Researcher: The surface this nanobody covers on its target, a tautomerase family protein from a Chloroflexota bacterium, consists of helices and an adjoining acidic loop.

Target: MINYTCIVQEGVVPNDLRAKLAANIKRISASVLDIDADSIPLEYSEIRNGFGFRGGEVSTTSMIRGQLTEPIDQETREDFMKQLLDMWRAETGCSVDELIVSVRDPQ

Starting nanobody: EVQLVESGGGLVQPGGSLRLSCVGSGRSANSYDVGWYRQAPGQEPEFLARISLLDGITYADSVKGRFTISRDLAKSTVYLQMDYLKPEDTAVYYCNAYNPFRGRTAWGQGTQVTVSS

This is the structural model for those sequences.
């Protein structure tokens, strides 16, 4: 199982795209983990304009933050994160410098 | 595991149309790449169309413009609409589900399409 918090900046990822992004994250996750996509919790956390920096400037960077309930091997994790990255960039047009993807094992 | 059942085959006259259905069931039934293939007697299987996990679509040149693949996620069903059918389209048609992350495949049992006067 996995759950997500996706961090987005106000005004950077259009609201009408966020449902599609969430659905795609869940379908990729379901394929990788062999679970039901509809069972995957995902929420957005929006940073107001001017309330976050990256590199000393107002951030335009999004983050996909996945938390696993069981560990996966590193090769699988890297393929998984690359698929999430590629999907998000295809949908949003963002640069590689505007997205962070993390899929973490349990503590 | 996903299980696939094809339906919609039959006898049709040249120039006619058929819609094939590939119904998936089981865990993660909507989380696969799905493809259509056909095999006539004595021939190798031929790829026709694929719809990816994220709805990217690819057609073989031999059927582009005549065949249309689509997916209904609510019904866990992938369709192949076949128009302007020709006698050379006569074959057993198979759907195939492929999980690119786990390397698993599943095939349906096939449905016969016969195009004849």
């Amino acid at each position: 199982m996995i759950n997500y918090t996706c961090i987005v900046q106000e005004g950077v990822v259009p609201n009408d795209l966020r449902a599609k992004l969430a659905a795609n994250i869940k379908r990729i996750s379901a394929s990788v983990l062999d679970i039901d996509a509809d069972s995957i919790p995902l929420e957005y956390s929006e940073i107001r304009n001017g309330f976050g920096f990256r590199g000393g400037e107002v951030s335009t960077t999004s983050m996909i933050r996945g938390q696993l309930t069981e560990p996966i091997d590193q090769e699988t994790r890297e393929d998984f994160m690359k698929q999430l990255l590629d999907m998000w960039r295809a949908e949003t047009g963002c640069s590689v410098d505007e997205l962070i993807v993390s899929v973490r094992d349990p503590q | 595991e996903v299980q696939l059942v094809e339906s919609g085959g039959g006898l049709v006259q040249p120039g006619g149309s058929l819609r094939l259905s590939c119904v998936g069931s089981g865990r993660s039934a909507n989380s696969y790449d799905v493809g259509w293939y056909r095999q006539a007697p004595g021939q190798e299987p031929e790829f026709l169309a694929r719809i990816s996990l994220l709805d990217g679509i690819t057609y073989a040149d031999s059927v582009k413009g005549r065949f249309t693949i689509s997916r209904d996620l609510a019904k866990s069903t992938v369709y192949l609409q076949m128009d302007y059918l020709k006698p050379e389209d006569t074959a057993v048609y198979y759907c195939n589900a492929y999980n690119p992350f786990r390397g698993r495949t599943a095939w349906g049992q096939g449905t016969q399409v016969t195009v004849s006067s």

Modeller: All structures and binding outcomes here are computed, not measured. Numbering is sequential along each chain, with no antibody scheme, and replacements always refer to the binder.

Researcher: The first trial is S31N/D55A/P100D. Binder Ser31 in CDR1 rests against target Ala30 and Ser31, CDR2's Asp55 pairs with target Arg27, and CDR3's Pro100 grazes target Ser31. What's the verdict?

Modeller: Neutral: predicted binding is about unchanged, so the start remains the current lead. Binder Asn31 adds hydrogen bonds to the target backbone at Ala30 and Ile35. Losing the salt bridge and placing Asp100 near target Asp79 may offset them.

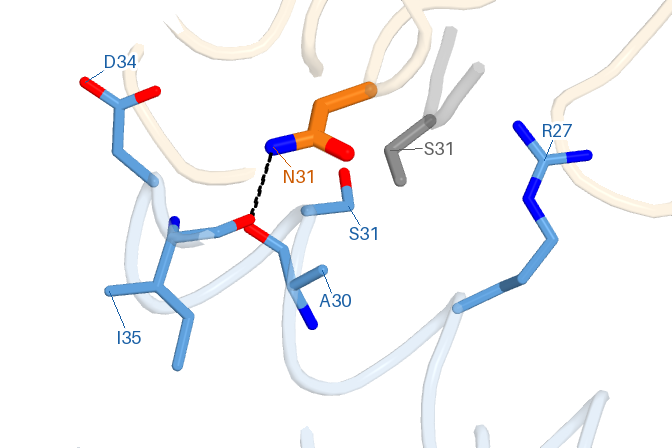
S31N near target Ala30, Ser31 and Ile35, with the old side chain gray, the new orange and target residues blue. The close-ups each come from a single predicted structure, whose polar contacts are dashed; the description keeps to bonds found in a majority of the models.

Researcher: How does L53Q/D55Q/F101H compare? Besides Asp55, it changes CDR2's Leu53, lying against target Arg27 and Ile28, and CDR3's Phe101, covering target Ser31, Val32 and Gln83.

Modeller: It is predicted to bind far more weakly, with no reliable placement. Making two hydrophobic contacts polar while removing a salt bridge probably costs too much.

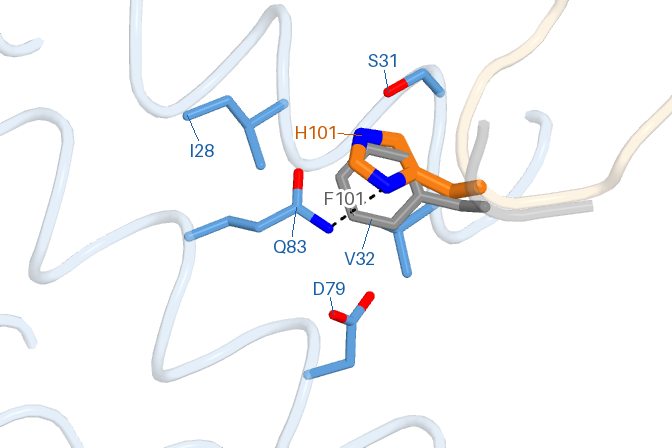
F101H near target Ser31, Val32 and Gln83.

Researcher: Which way, if any, does S28N/L54I/R102K move binding? CDR1's Ser28 hydrogen-bonds to target Ile35's backbone, and CDR2's Leu54 touches target Asn24, Ile28 and Met87. CDR3's Arg102 bonds to target Val32's backbone and leans on Asp34.

Modeller: Upward in the prediction, making this the current lead. Binder Asn28 bonds to the backbone of target Ile35 and Ala37, Ile54 keeps target Ile28 and Met87, and Lys102 makes only glancing contact. Asparagine's longer reach may help, though no replacement is isolated.

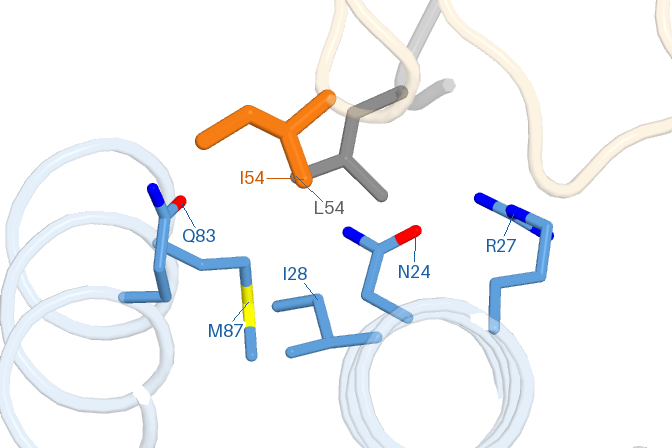
L54I near target Asn24, Ile28 and Met87.

Researcher: What's the verdict on S31V/P100N/R104M? Binder Ser31 now bonds to target Arg27's backbone, Pro100 skims target Ser31, and CDR3's Arg104 forms a salt bridge with target Asp34.

Modeller: Unfavourable, with much weaker predicted binding and an uncertain pose. Valine lacks the hydroxyl and methionine the charge, which may explain it.

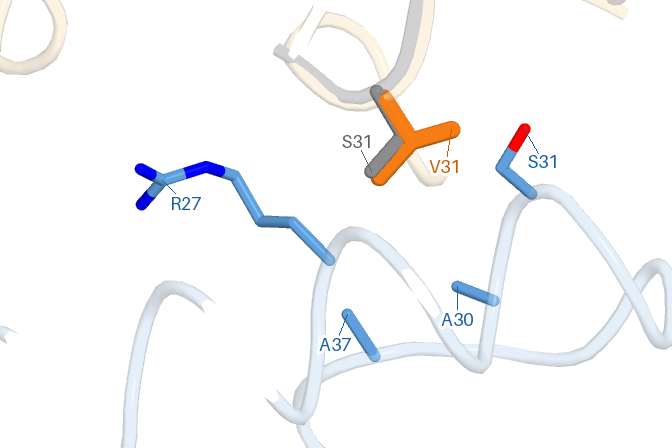
S31V near target Arg27, Ala30 and Ser31.

Researcher: How does N28D/S31R/N99M compare? Binder Asn28 and Ser31 hold the target backbone, while CDR3's Asn99 bonds to both backbone and side chain of target Ser31.

Modeller: It is expected to bind far more weakly, and its contacts are unresolved. Methionine cannot reproduce asparagine's hydrogen bonds, arginine may crowd the helix, and the acidic loop may repel aspartate.

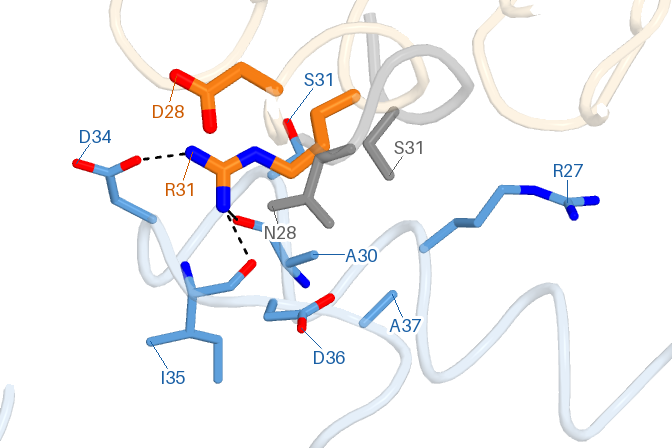
N28D/S31R near target Ala30, Asp34 and Asp36.

Researcher: Where does R27F/S31N/F101Y take binding? CDR1's Arg27 bonds to target Asp34's backbone, binder Ser31 to target Arg27's, and Phe101 covers target Ser31, Val32, Asp79 and Gln83.

Modeller: Sharply downward, as modelled, without a dependable pose. S31N appeared in a neutral trial, so suspicion falls more on losing arginine beside the acidic loop or adding tyrosine's hydroxyl.

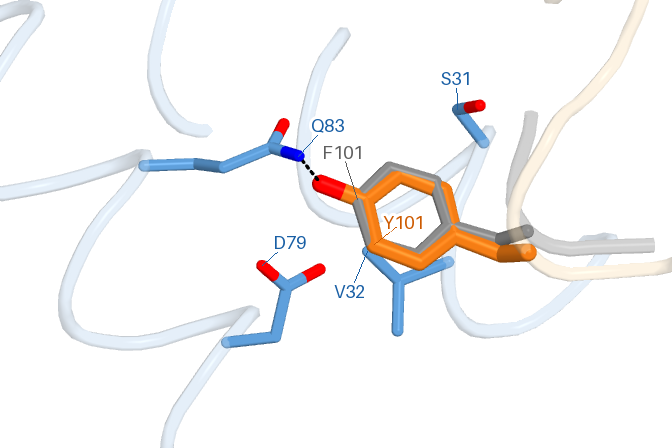
F101Y near target Val32, Asp79 and Gln83.

Researcher: And the verdict on N28T/N30V/F101Y? It changes the same ring, the loop-binding Asn28, and CDR1's Asn30, which brushes target Arg27.

Modeller: Strongly unfavourable for predicted binding, with placement unclear. Threonine may fall short of the loop. Both Tyr101 variants fare badly, although neither isolates that replacement.

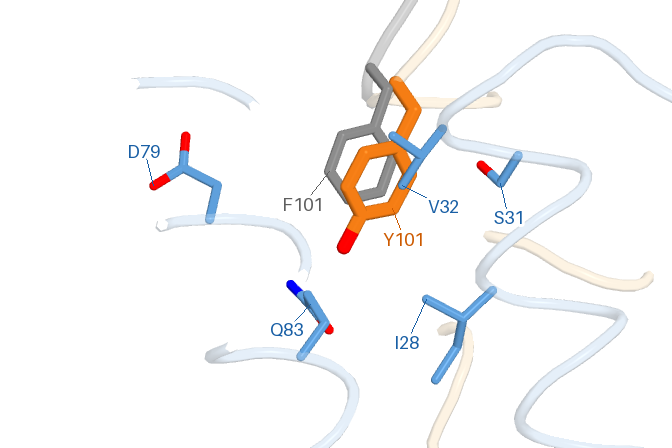
F101Y, overlaid on the earlier design's pose, near target Val32, Asp79 and Gln83.

Researcher: How does N30E/P100G/R104Y compare? Binder Asn30 and Pro100 touch the target only lightly, whereas Arg104 pairs with target Asp34.

Modeller: Computed binding is far weaker, and no trustworthy complex emerges. Tyrosine cannot keep the salt bridge, and glycine may loosen CDR3.

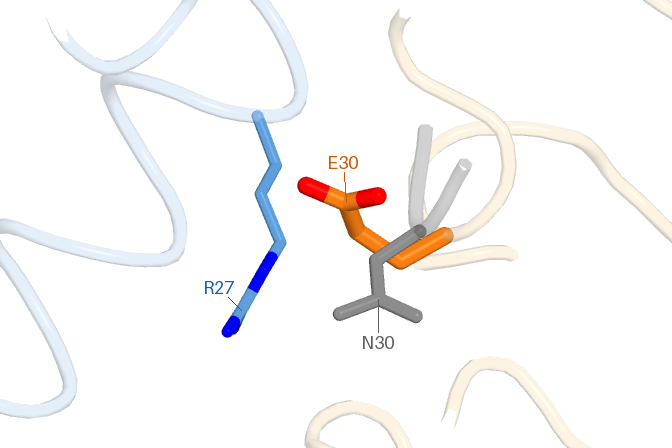
N30E near target Arg27.

Researcher: Which direction for N28Y/I54V/N99R? Binder Asn28 holds the target loop, Ile54 meets target Ile28 and Met87, and Asn99 bonds to target Ser31.

Modeller: Steeply downward in predicted binding, with the geometry unsettled. Bulky residues probably fit poorly where the asparagines make close hydrogen bonds, and valine offers less hydrophobic surface.

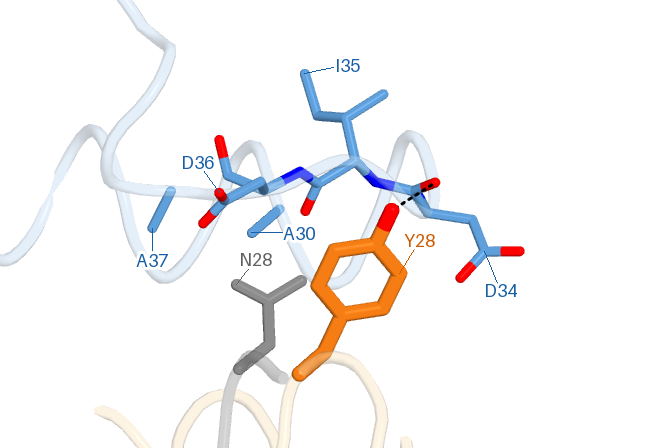
N28Y near target Asp34, Ile35 and Ala37.

Researcher: What's the verdict on N30R/L53V/F101D? Binder Asn30 grazes target Arg27, Leu53 contacts target Ile28, and Phe101 lies across target Val32 and its neighbours.

Modeller: Unfavourable: expected binding is much weaker, with no credible placement. Aspartate removes the ring and would bring negative charge near target Asp79, a plausible cause.

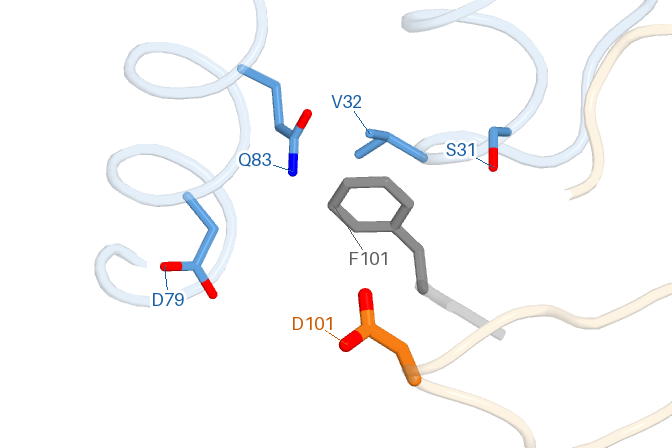
F101D, overlaid on the earlier design's pose, near target Val32, Asp79 and Gln83.

Researcher: How does N28T/G56S/K102R compare? Binder Asn28 bonds to target Ile35 and Ala37, CDR2's Gly56 has no lasting contact, and Lys102 skims target Ser31 through Asp34.

Modeller: It is predicted to bind more weakly than the current lead. Binder Arg102 gains hydrogen bonds to the backbone of target Val32 and Leu33, and Ser56 stays clear. Thr28 loses the loop hydrogen bonds, which may outweigh that gain.

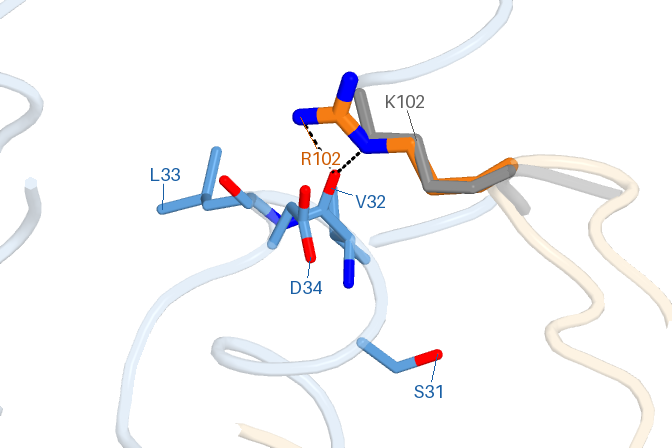
K102R near target Val32, Leu33 and Asp34.

Researcher: Which way does G56S/P100K/F101W move binding? Binder Gly56 is off the interface, Pro100 brushes target Ser31, and Phe101 covers target Ser31, Val32, Asp79 and Gln83.

Modeller: Upward, by prediction, and this becomes the current lead. Binder Lys100 forms a salt bridge with target Asp79, while Trp101 keeps the ring's contacts and adds target Thr76. Complementary charge and a broader ring may both help; Ser56 still has no steady partner.

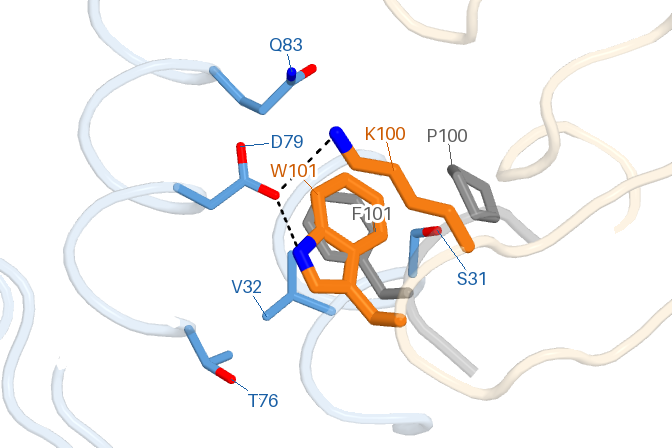
P100K/F101W near target Val32, Thr76 and Asp79.

Researcher: The verdict on N28T/L53F/K100E? Binder Asn28 holds the loop backbone, Leu53 meets target Arg27 and Ile28, and Lys100 pairs with target Asp79.

Modeller: Unfavourable, with far weaker modelled binding and no dependable structure. Glutamate probably repels target Asp79, while threonine may again miss the loop.

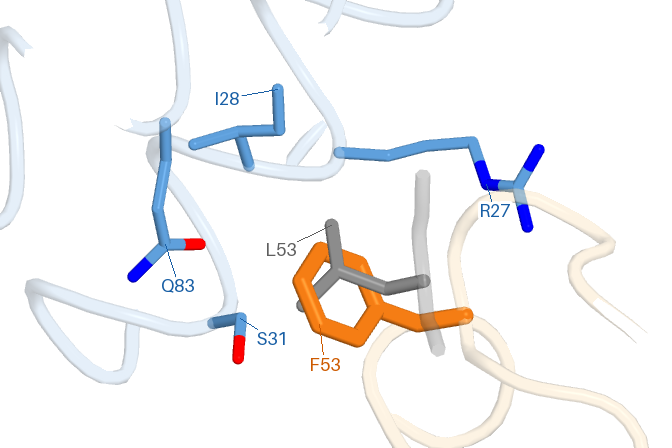
L53F near target Arg27, Ile28 and Ser31.

Researcher: How does N28S/W101F/R104Y compare? It alters binder Asn28 at the loop, Trp101 across the helices, and Arg104 opposite target Asp34.

Modeller: It is predicted to bind much more weakly, its position undetermined. Phenylalanine served in earlier leads, so the shorter serine and missing positive charge probably contribute.

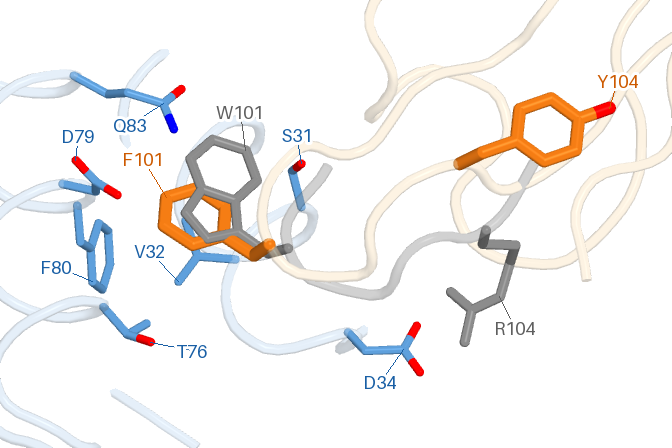
W101F/R104Y near target Asp34, Thr76 and Phe80.

Researcher: Where does L53F/I54L/W101F take binding? Binder Leu53 and Ile54 share target Ile28, Ile54 also meets target Met87, and Trp101 extends to target Thr76.

Modeller: Far downward in the prediction. Binder Phe53 lies against target Arg27, Ile28 and Ser31, and Leu54 regains target Asn24, but Phe101 loses target Thr76. CDR1 also loses backbone hydrogen bonds, suggesting that the bulky Phe53 displaces it.

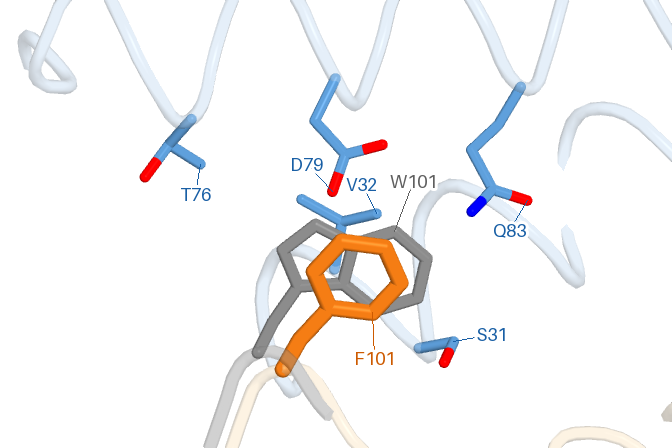
W101F near target Val32, Thr76 and Gln83.

Researcher: What's the verdict on S31N/L53V/I57T? Binder Ser31 bonds to target Arg27 and Ser31, Leu53 meets target Arg27 and Ile28, and CDR2's Ile57 has no persistent contact.

Modeller: Favourable: predicted binding improves, and all three carry forward. Binder Asn31 bonds to the backbone of target Ala30 and Ile35, Val53 rests on target Ser31, and Thr57 stays clear. Binder Asp55 regains its bridge to target Arg27, while Asn28 trades target Ile35 and Ala37 for Asp34. The smaller valine may let Asn31 settle against the helix end, though their effects aren't separated.

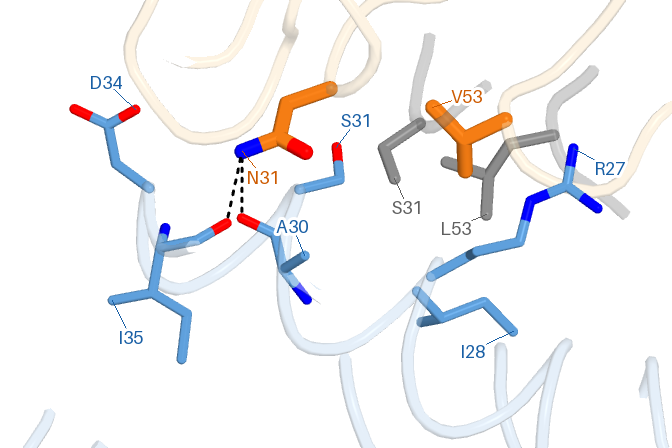
S31N/L53V near target Arg27, Ala30, Ser31 and Ile35.

Researcher: Which design is best overall?

Modeller: That last one, carrying S28N/S31N/L53V/L54I/G56S/I57T/P100K/F101W/R102K. It is predicted to bind far better than the start, with a confidently modelled interface.

Final nanobody: EVQLVESGGGLVQPGGSLRLSCVGSGRNANNYDVGWYRQAPGQEPEFLARISVIDSTTYADSVKGRFTISRDLAKSTVYLQMDYLKPEDTAVYYCNAYNKWKGRTAWGQGTQVTVSS

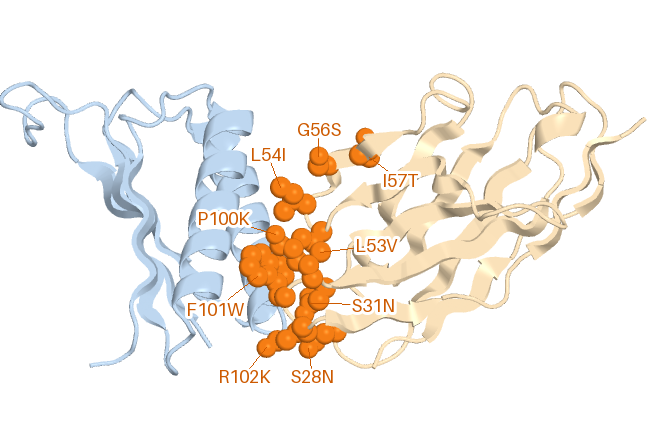
The final complex, with the target pale blue, the binder pale orange and side chains differing from the start as orange spheres.

Researcher: What does this target want from a binder?

Modeller: The predictions favor asparagines at binder positions 28, 31 and 99, hydrogen-bonding along the target from Ala30 to Ile35. They favor compact aliphatic residues at 53 and 54, and tryptophan at 101, spanning target Val32, Thr76, Phe80 and Gln83. Charges are best complemented: binder Arg27 and Arg104 face target Asp34, and binder Asp55 faces target Arg27. Lysine at 100 accompanies a gain, although its salt bridge is not evident in the final interface.

Since replacements come in groups, the warnings are inferences: avoid phenylalanine at 53, histidine, tyrosine or aspartate at 101, replacing Asn28 or Asn99, and removing the charge at 104.